User: The target is CsoR, a bacterial copper-sensing transcriptional repressor: MSTHTTHPEIIRRLKRADGHLQSVIKMLEDGRGCLETTQQLHAVERAITNAKNTLVHDHIDHCFDESLFEKGAIEARVLMEEFKAITKYL

The starting minibinder is: NLSRRERRRNRRRRYILYRLLRFVIRVYYGEEGAEREMRRYIRRIRDESMRRLARFFYRLVVALKRRGGEEAEEVFRGLLEFIIDMAEAL

The predicted pose of the binder on its target:
């Protein structure tokens, strides 16, 4: 987990999406047009979805250590349960 | 109620999952060349989520084959059921 290079990028993307979301909220408060506001909100939704996908993909890539599994240090049933849980978000 | 784009994506994902199911079976039972063919297929998957999932299936089934035994076979059957369940849920 701390060895990933993707977490700083995910955080950066989420911070940018957060700022963009604040702008959308302001557009609603200002009574901006429905289509314009929806388009901006859609862009925020896509950015958050992309960040989530990156996080899920990173977990899938790093949840399994073949060496530890082959030595019996990782219980296969537990691995499958953890893996099944994360794939719900794909 | 899925969008048209989502339904098309799910059909493609279902197809990939059934192809992976066959590869997992061939690899587990030691069919000559199956590992190389599976790796080659995985590289051609454009859907990033499915490609990462496929890599996990490959790594897991190879490790299960090497470890062997009753526990490995039980997990292997669980993997097959998981792939089928995922494909049918799409």
């Amino acid at each position: 987990m701390s060895t990933h290079t993707t977490h700083p990028e995910i955080i950066r993307r989420l911070k940018r999406a957060d700022g963009h979301l604040q702008s959308v909220i302001k557009m609603l408060e200002d009574g901006r047009g429905c289509l314009e506001t929806t388009q901006q909100l859609h862009a925020v939704e896509r950015a958050i979805t992309n960040a989530k996908n990156t996080l899920v993909h990173d977990h899938i890539d790093h949840c399994f250590d073949e060496s530890l599994f082959e030595k019996g240090a990782i219980e296969a049933r537990v691995l499958m349960e953890e893996f099944k849980a994360i794939t719900k978000y794909l | 109620n899925l969008s048209r784009r989502e339904r098309r994506r799910n059909r493609r994902r279902r197809y990939i999952l059934y192809r992976l199911l066959r590869f997992v079976i061939r690899v587990y039972y030691g069919e000559e060349g199956a590992e190389r063919e599976m790796r080659r297929y995985i590289r051609r998957i454009r859907d990033e989520s499915m490609r990462r999932l496929a890599r996990f299936f490959y790594r897991l089934v190879v490790a299960l084959k090497r470890r062997g035994g009753e526990e490995a076979e039980e997990v292997f059957r669980g993997l097959l059921e998981f792939i089928i369940d995922m494909a049918e849920a799409l």

Where do they meet?

Model: Binder helix 3 runs from target H57 and D61 across a nonpolar surface formed by target C63, F64, F69 and F83. Binder helix 4 meets target A76, R77, F83, K84 and T87. All structures here, and all verdicts on binding, are computed rather than measured. Each variant is compared with its parent, the best design up to that point.

User: What does L53->I + L60->M do in binder helix 3?

Model: It is predicted to improve binding and becomes the parent. I53 keeps leucine's contact with target F83 and adds T87 and L90. M60 still touches target F64 but also reaches target L79 and M80. On helix 4, binder L79 gains target M80, while binder F82 loses target T87. Different branching and a longer, flexible chain may fill this surface better, though the pair alone cannot apportion the gain.

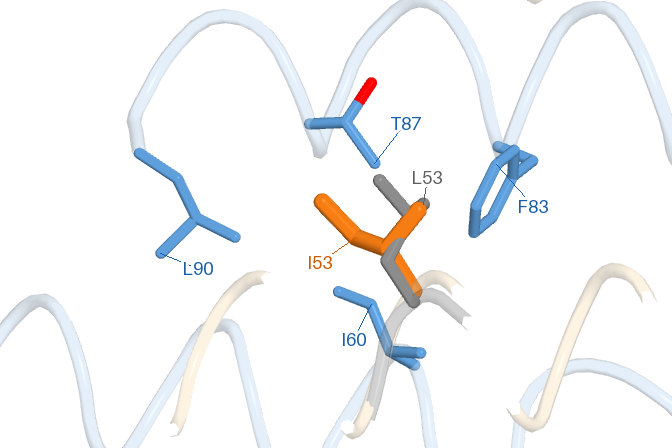
Binder L53->I, with the old side chain gray, the new one orange, and target I60, F83, T87 and L90 blue. These views use one predicted model apiece and draw its polar contacts as dashes; some don't hold up in repeat predictions, and the text doesn't count them.

User: And F56->S, on the same helix?

Model: Predicted binding is sharply reduced. In the parent, F56 lies against target C63, F64, M80 and F83; with serine, the binder has no reliable placement. A small hydroxyl side chain probably cannot replace a ring in that hydrophobic cluster.

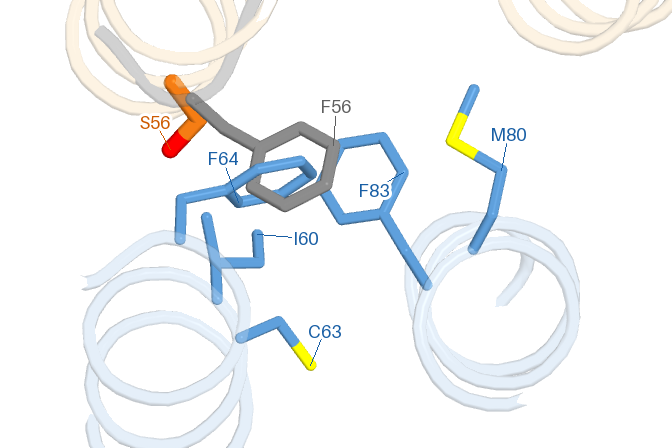
Binder F56->S among target C63, F64, M80 and F83.

User: How does M60->K + R67->N fare?

Model: The calculation strongly disfavors it. Along helix 3, the parent's M60 touches target F64, L79 and M80, while R67 rests on target F69 and hydrogen-bonds to its backbone. The variant's contacts are too uncertain to describe. Burying lysine's charge could be costly, as could asparagine's shorter reach.

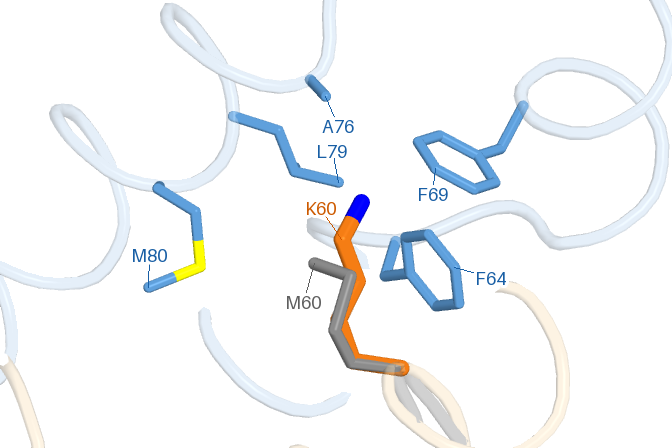
Binder M60->K, overlaid on the parent's pose, near target F64, L79 and M80.

User: What about S49->Q?

Model: This substitution is expected to hurt badly. S49, on helix 3, hydrogen-bonds to target H57 and sits against both it and target L90. No dependable complex emerges with glutamine. Since glutamine can also form hydrogen bonds, the trouble may be its length.

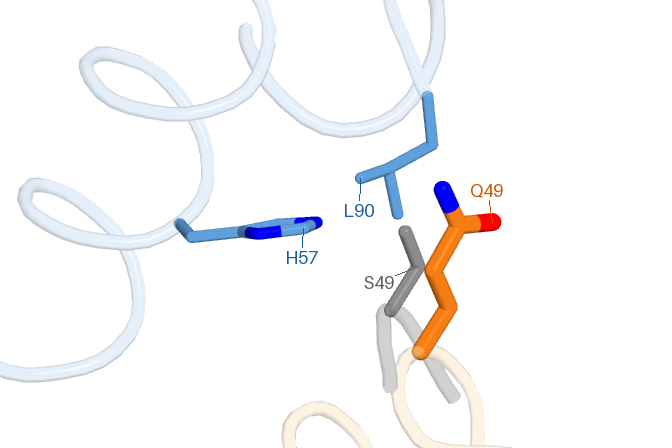
Binder S49->Q beside target H57 and L90.

User: What happens with F56->N + F57->Y + F82->D?

Model: The variant underperforms in silico by a wide margin. All three parent rings, two on helix 3 and one on helix 4, touch target F83, and F82 also meets target M80 and K84. The altered binder cannot be positioned with confidence. Making this cluster more polar likely undermines its packing, but no single substitution can be blamed.

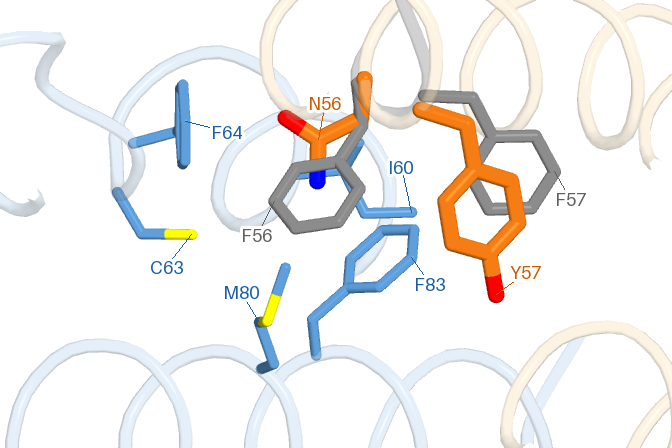
Binder F56->N + F57->Y near target C63, F64, M80 and F83.

User: And R59->V + F82->Q?

Model: The pair is predicted to impair binding. R59, on helix 3, lies against target F64, forms a salt bridge with E66 and hydrogen-bonds to the D61 and F64 backbones. Valine touches only target F69. Q82 keeps target K84 but gives up M80 and F83. Binder M60 gains target A76 but loses F64, and binder I53 and F56 lose target L90 and C63, respectively. Thinner nonpolar packing could account for the decline.

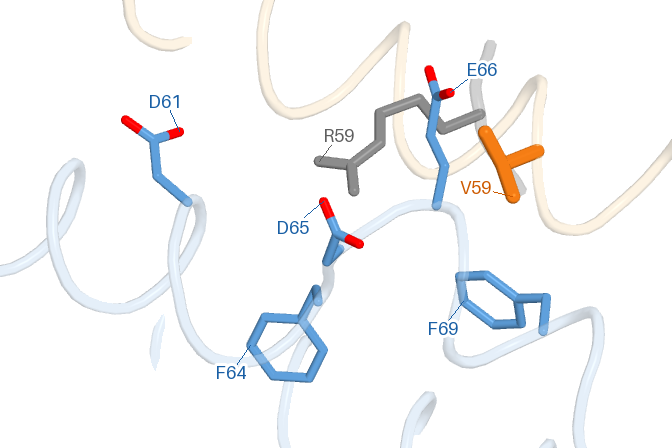
Binder R59->V with target D61, F64, E66 and F69.

User: How about S49->R + R59->T + A63->W?

Model: Predicted binding falls steeply. These helix 3 substitutions replace the serine at target H57, the arginine at target E66 and the alanine tucked against target F64 and F69. No trustworthy arrangement is available for the new residues. Crowding where small side chains become bulky is one plausible cause.

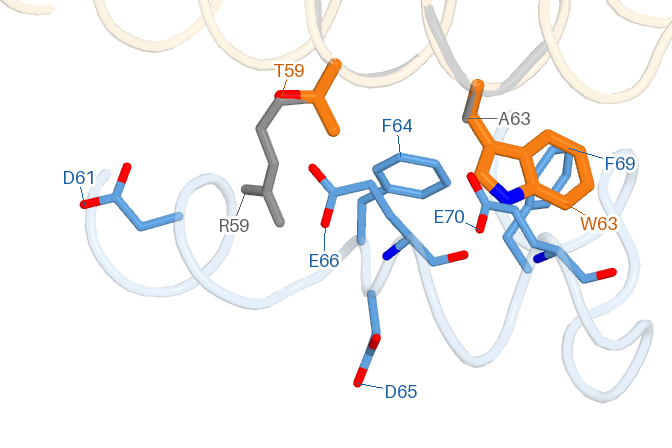
Binder A63->W + R59->T, overlaid on the parent's pose, near target D61, F64, E66 and F69.

User: What does R52->H do?

Model: It outperforms the parent in silico and is carried forward. On helix 3, arginine lies against target H57 and D61, forming a salt bridge with the latter. Histidine stays against target H57 and hydrogen-bonds to D61. A compact polar ring may suit this spot better than a long, mobile charged chain.

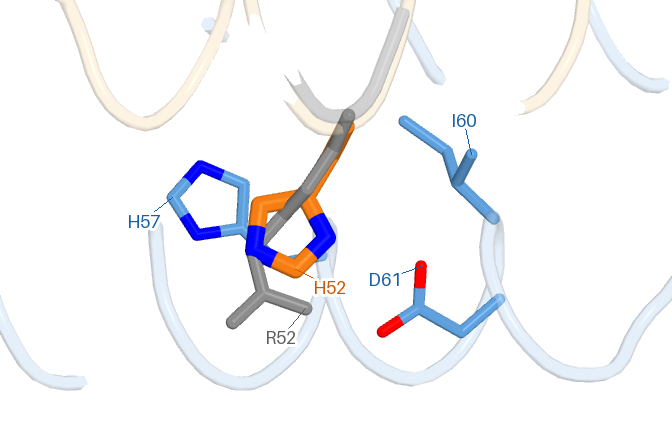
Binder R52->H beside target H57, I60 and D61.

User: And M60->W?

Model: The calculation disfavors it. Methionine touches target F64, F69, L79 and M80 in this parent. Tryptophan keeps the last two, adds target E66 and A76, and hydrogen-bonds to the F64 backbone. Helix 4 gains contacts with target F69 and A73, but binder F56 loses target C63, R59 stops resting on target F64, and R66 loses its salt bridge to target E70. The rigid ring may make room for itself at its neighbors' expense.

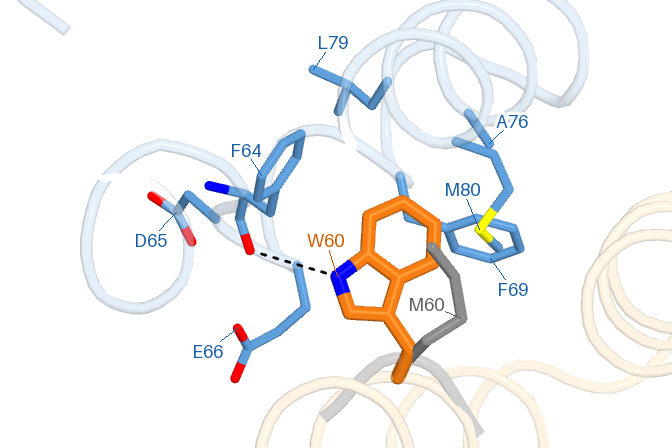
Binder M60->W among target F64, E66, A76, L79 and M80.

User: What comes of R13->V + E48->W + I53->L?

Model: It is predicted to impair binding severely. In the parent, R13 on helix 1 hydrogen-bonds to the backbone of target L90, E48 on helix 3 leans on target H57, and I53 meets target F83, T87 and L90. The variant's placement is unresolved. Disturbing several contacts at this end of the site may be too much at once.

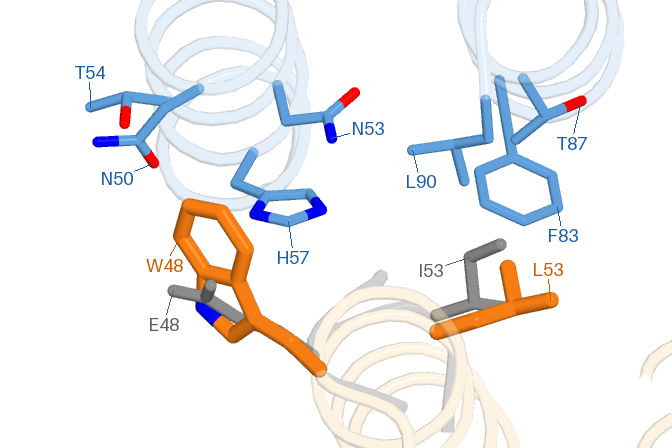
Binder I53->L + E48->W near target H57, F83, T87 and L90.

User: And S49->M + R67->D + F82->Y?

Model: This variant is heavily disfavored by the calculation. It removes the side chains that hydrogen-bond to target H57 and the F69 backbone, and adds a hydroxyl to the ring beside target M80, F83 and K84. Without a credible bound structure the cause stays open, although enlarging S49 again accompanies a large predicted loss.

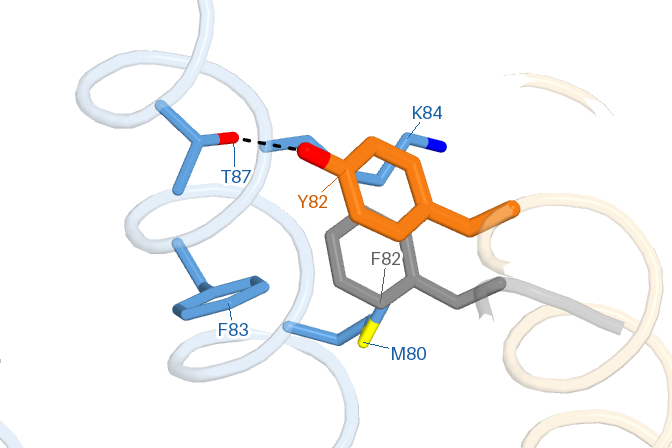
Binder F82->Y beside target M80, F83, K84 and T87.

User: How does F56->Y + A63->K compare?

Model: Predicted binding is greatly reduced. Y56 retains target F64 and F83 but loses C63 and M80. K63 keeps alanine's contacts and adds a salt bridge to target E66. Binder V75 gains target A73, while binder R59, M60 and R66 lose packing or charge contacts with target F64, L79 and E70, respectively. A hydroxyl in the nonpolar cluster, or lysine's bulk, may outweigh the new salt bridge.

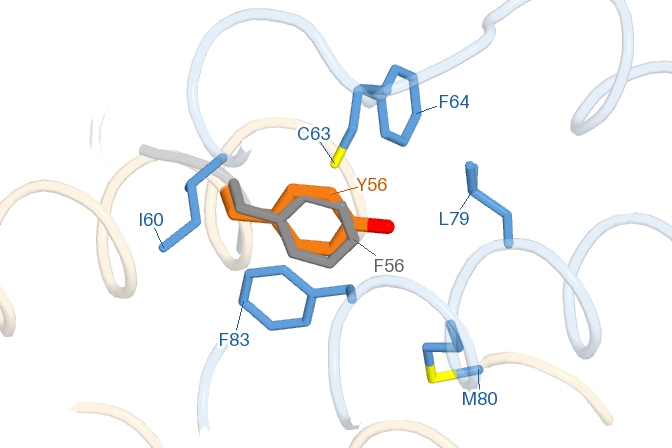
Binder F56->Y among target C63, F64, M80 and F83.

User: What about I53->L alone?

Model: Returning to leucine is expected to hurt. It still touches target F83 and L90 but loses T87, and binder F56 loses target M80. The two side chains are isomers, so the preference for isoleucine probably reflects shape, with its branch closer to the backbone.

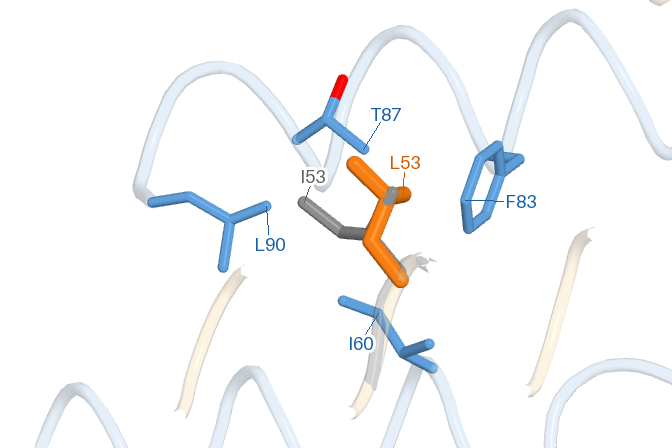
Binder I53->L with target I60, F83, T87 and L90.

User: And R13->K + F56->M + L79->Y?

Model: It underperforms drastically in silico. The substitutions affect R13's hydrogen bond to target L90, F56's seat between target F64 and F83, and the contact from binder L79 on helix 4 to target M80. No convincing binding mode results. Methionine may lack the ring's broad face, or tyrosine may crowd target M80, but these effects are not separated.

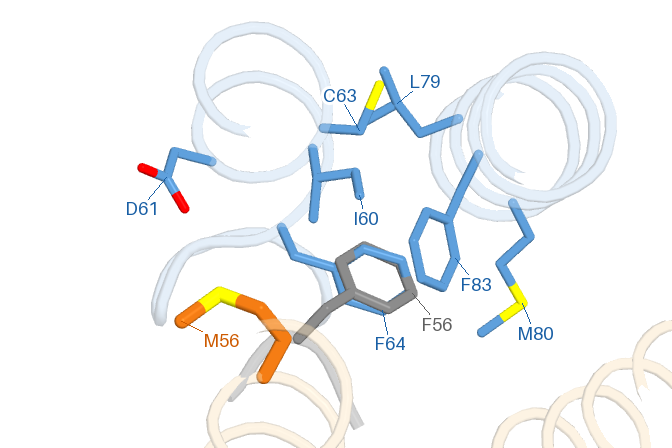
Binder F56->M near target C63, F64, M80 and F83.

User: What does L64->Y do on helix 3?

Model: Predicted binding is reduced. Like leucine, tyrosine touches target F69, and it adds hydrogen bonds to the target F69 and K71 backbones. Binder R67 and E71 also gain contacts along target K71 to A73. However, binder I53 loses target L90, and F56 loses target C63 and M80. The added polar contacts apparently do not repay the lost hydrophobic packing.

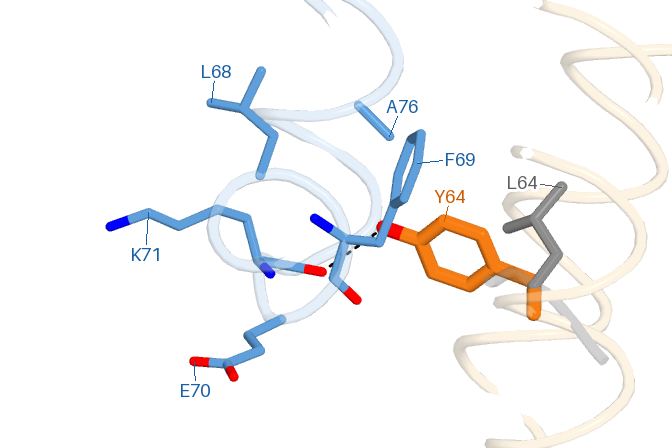
Binder L64->Y beside target F69, E70 and K71.

User: How about R59->D + E71->L + F82->L?

Model: It is predicted to improve binding greatly and becomes the parent. On helix 4, E71 has no stable target contact, whereas L71 settles against target F69 and G72. L82 preserves the contacts with target M80, F83 and K84. D59 still touches target F64 but lacks arginine's hydrogen bonds and salt bridge. Binder R67 now rests on target F69, and E74 and V75 reach target A73, while binder I53, F56 and M60 lose target L90, M80 and F69, respectively. Wider nonpolar coverage around target F69 may drive the gain, but none of the three substitutions is tested alone.

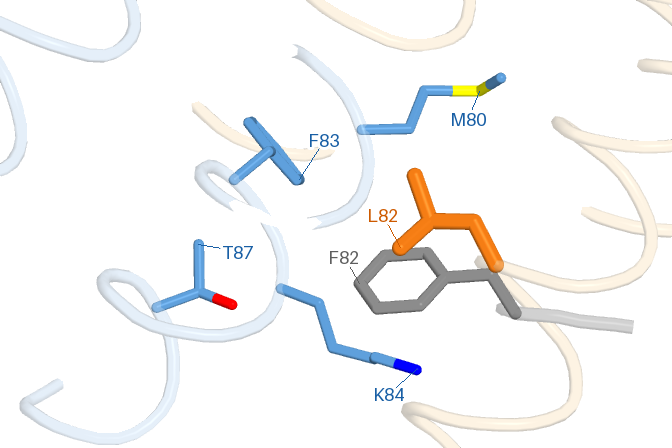
Binder F82->L beside target M80, F83, K84 and T87.

User: Which design ranks highest overall?

Model: The one carrying R52->H + L53->I + R59->D + L60->M + E71->L + F82->L. It far outperforms the start in silico, and its interface is predicted with confidence.

Its sequence is: NLSRRERRRNRRRRYILYRLLRFVIRVYYGEEGAEREMRRYIRRIRDESMRHIARFFYDMVVALKRRGGELAEEVFRGLLELIIDMAEAL

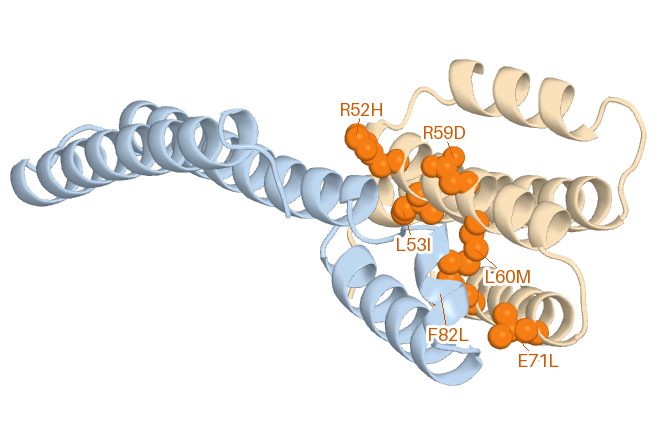
The whole final complex, with the target pale blue, the binder pale orange and side chains that differ from the start as orange spheres.

User: What does this target want from a binder?

Model: The predictions favor a closely fitted hydrophobic face over target F64, F69, M80 and F83. Binder helix 3 supplies beta-branched I53, aromatic F56 and F57, flexible M60, small A63 and aliphatic L64. Helix 4 extends that face with L71, V75, L79, L82 and M86, although L71 and L82 are supported only as a set with D59.

Around the rim, they favor compact polar residues, binder S49 and H52, against the target's H57 and D61 patch. In the final model, binder R66, E74 and D85 also form salt bridges with target E66, R77 and K84, respectively.

The calculations argue against enlarging binder S49, replacing F56, or placing bulky aromatics at binder positions 60 and 64. Larger residues at 63 and polar ones at 82 also look unfavorable, though only in combinations. An extra hydrogen bond or salt bridge is not expected to help when it comes at the cost of the central packing.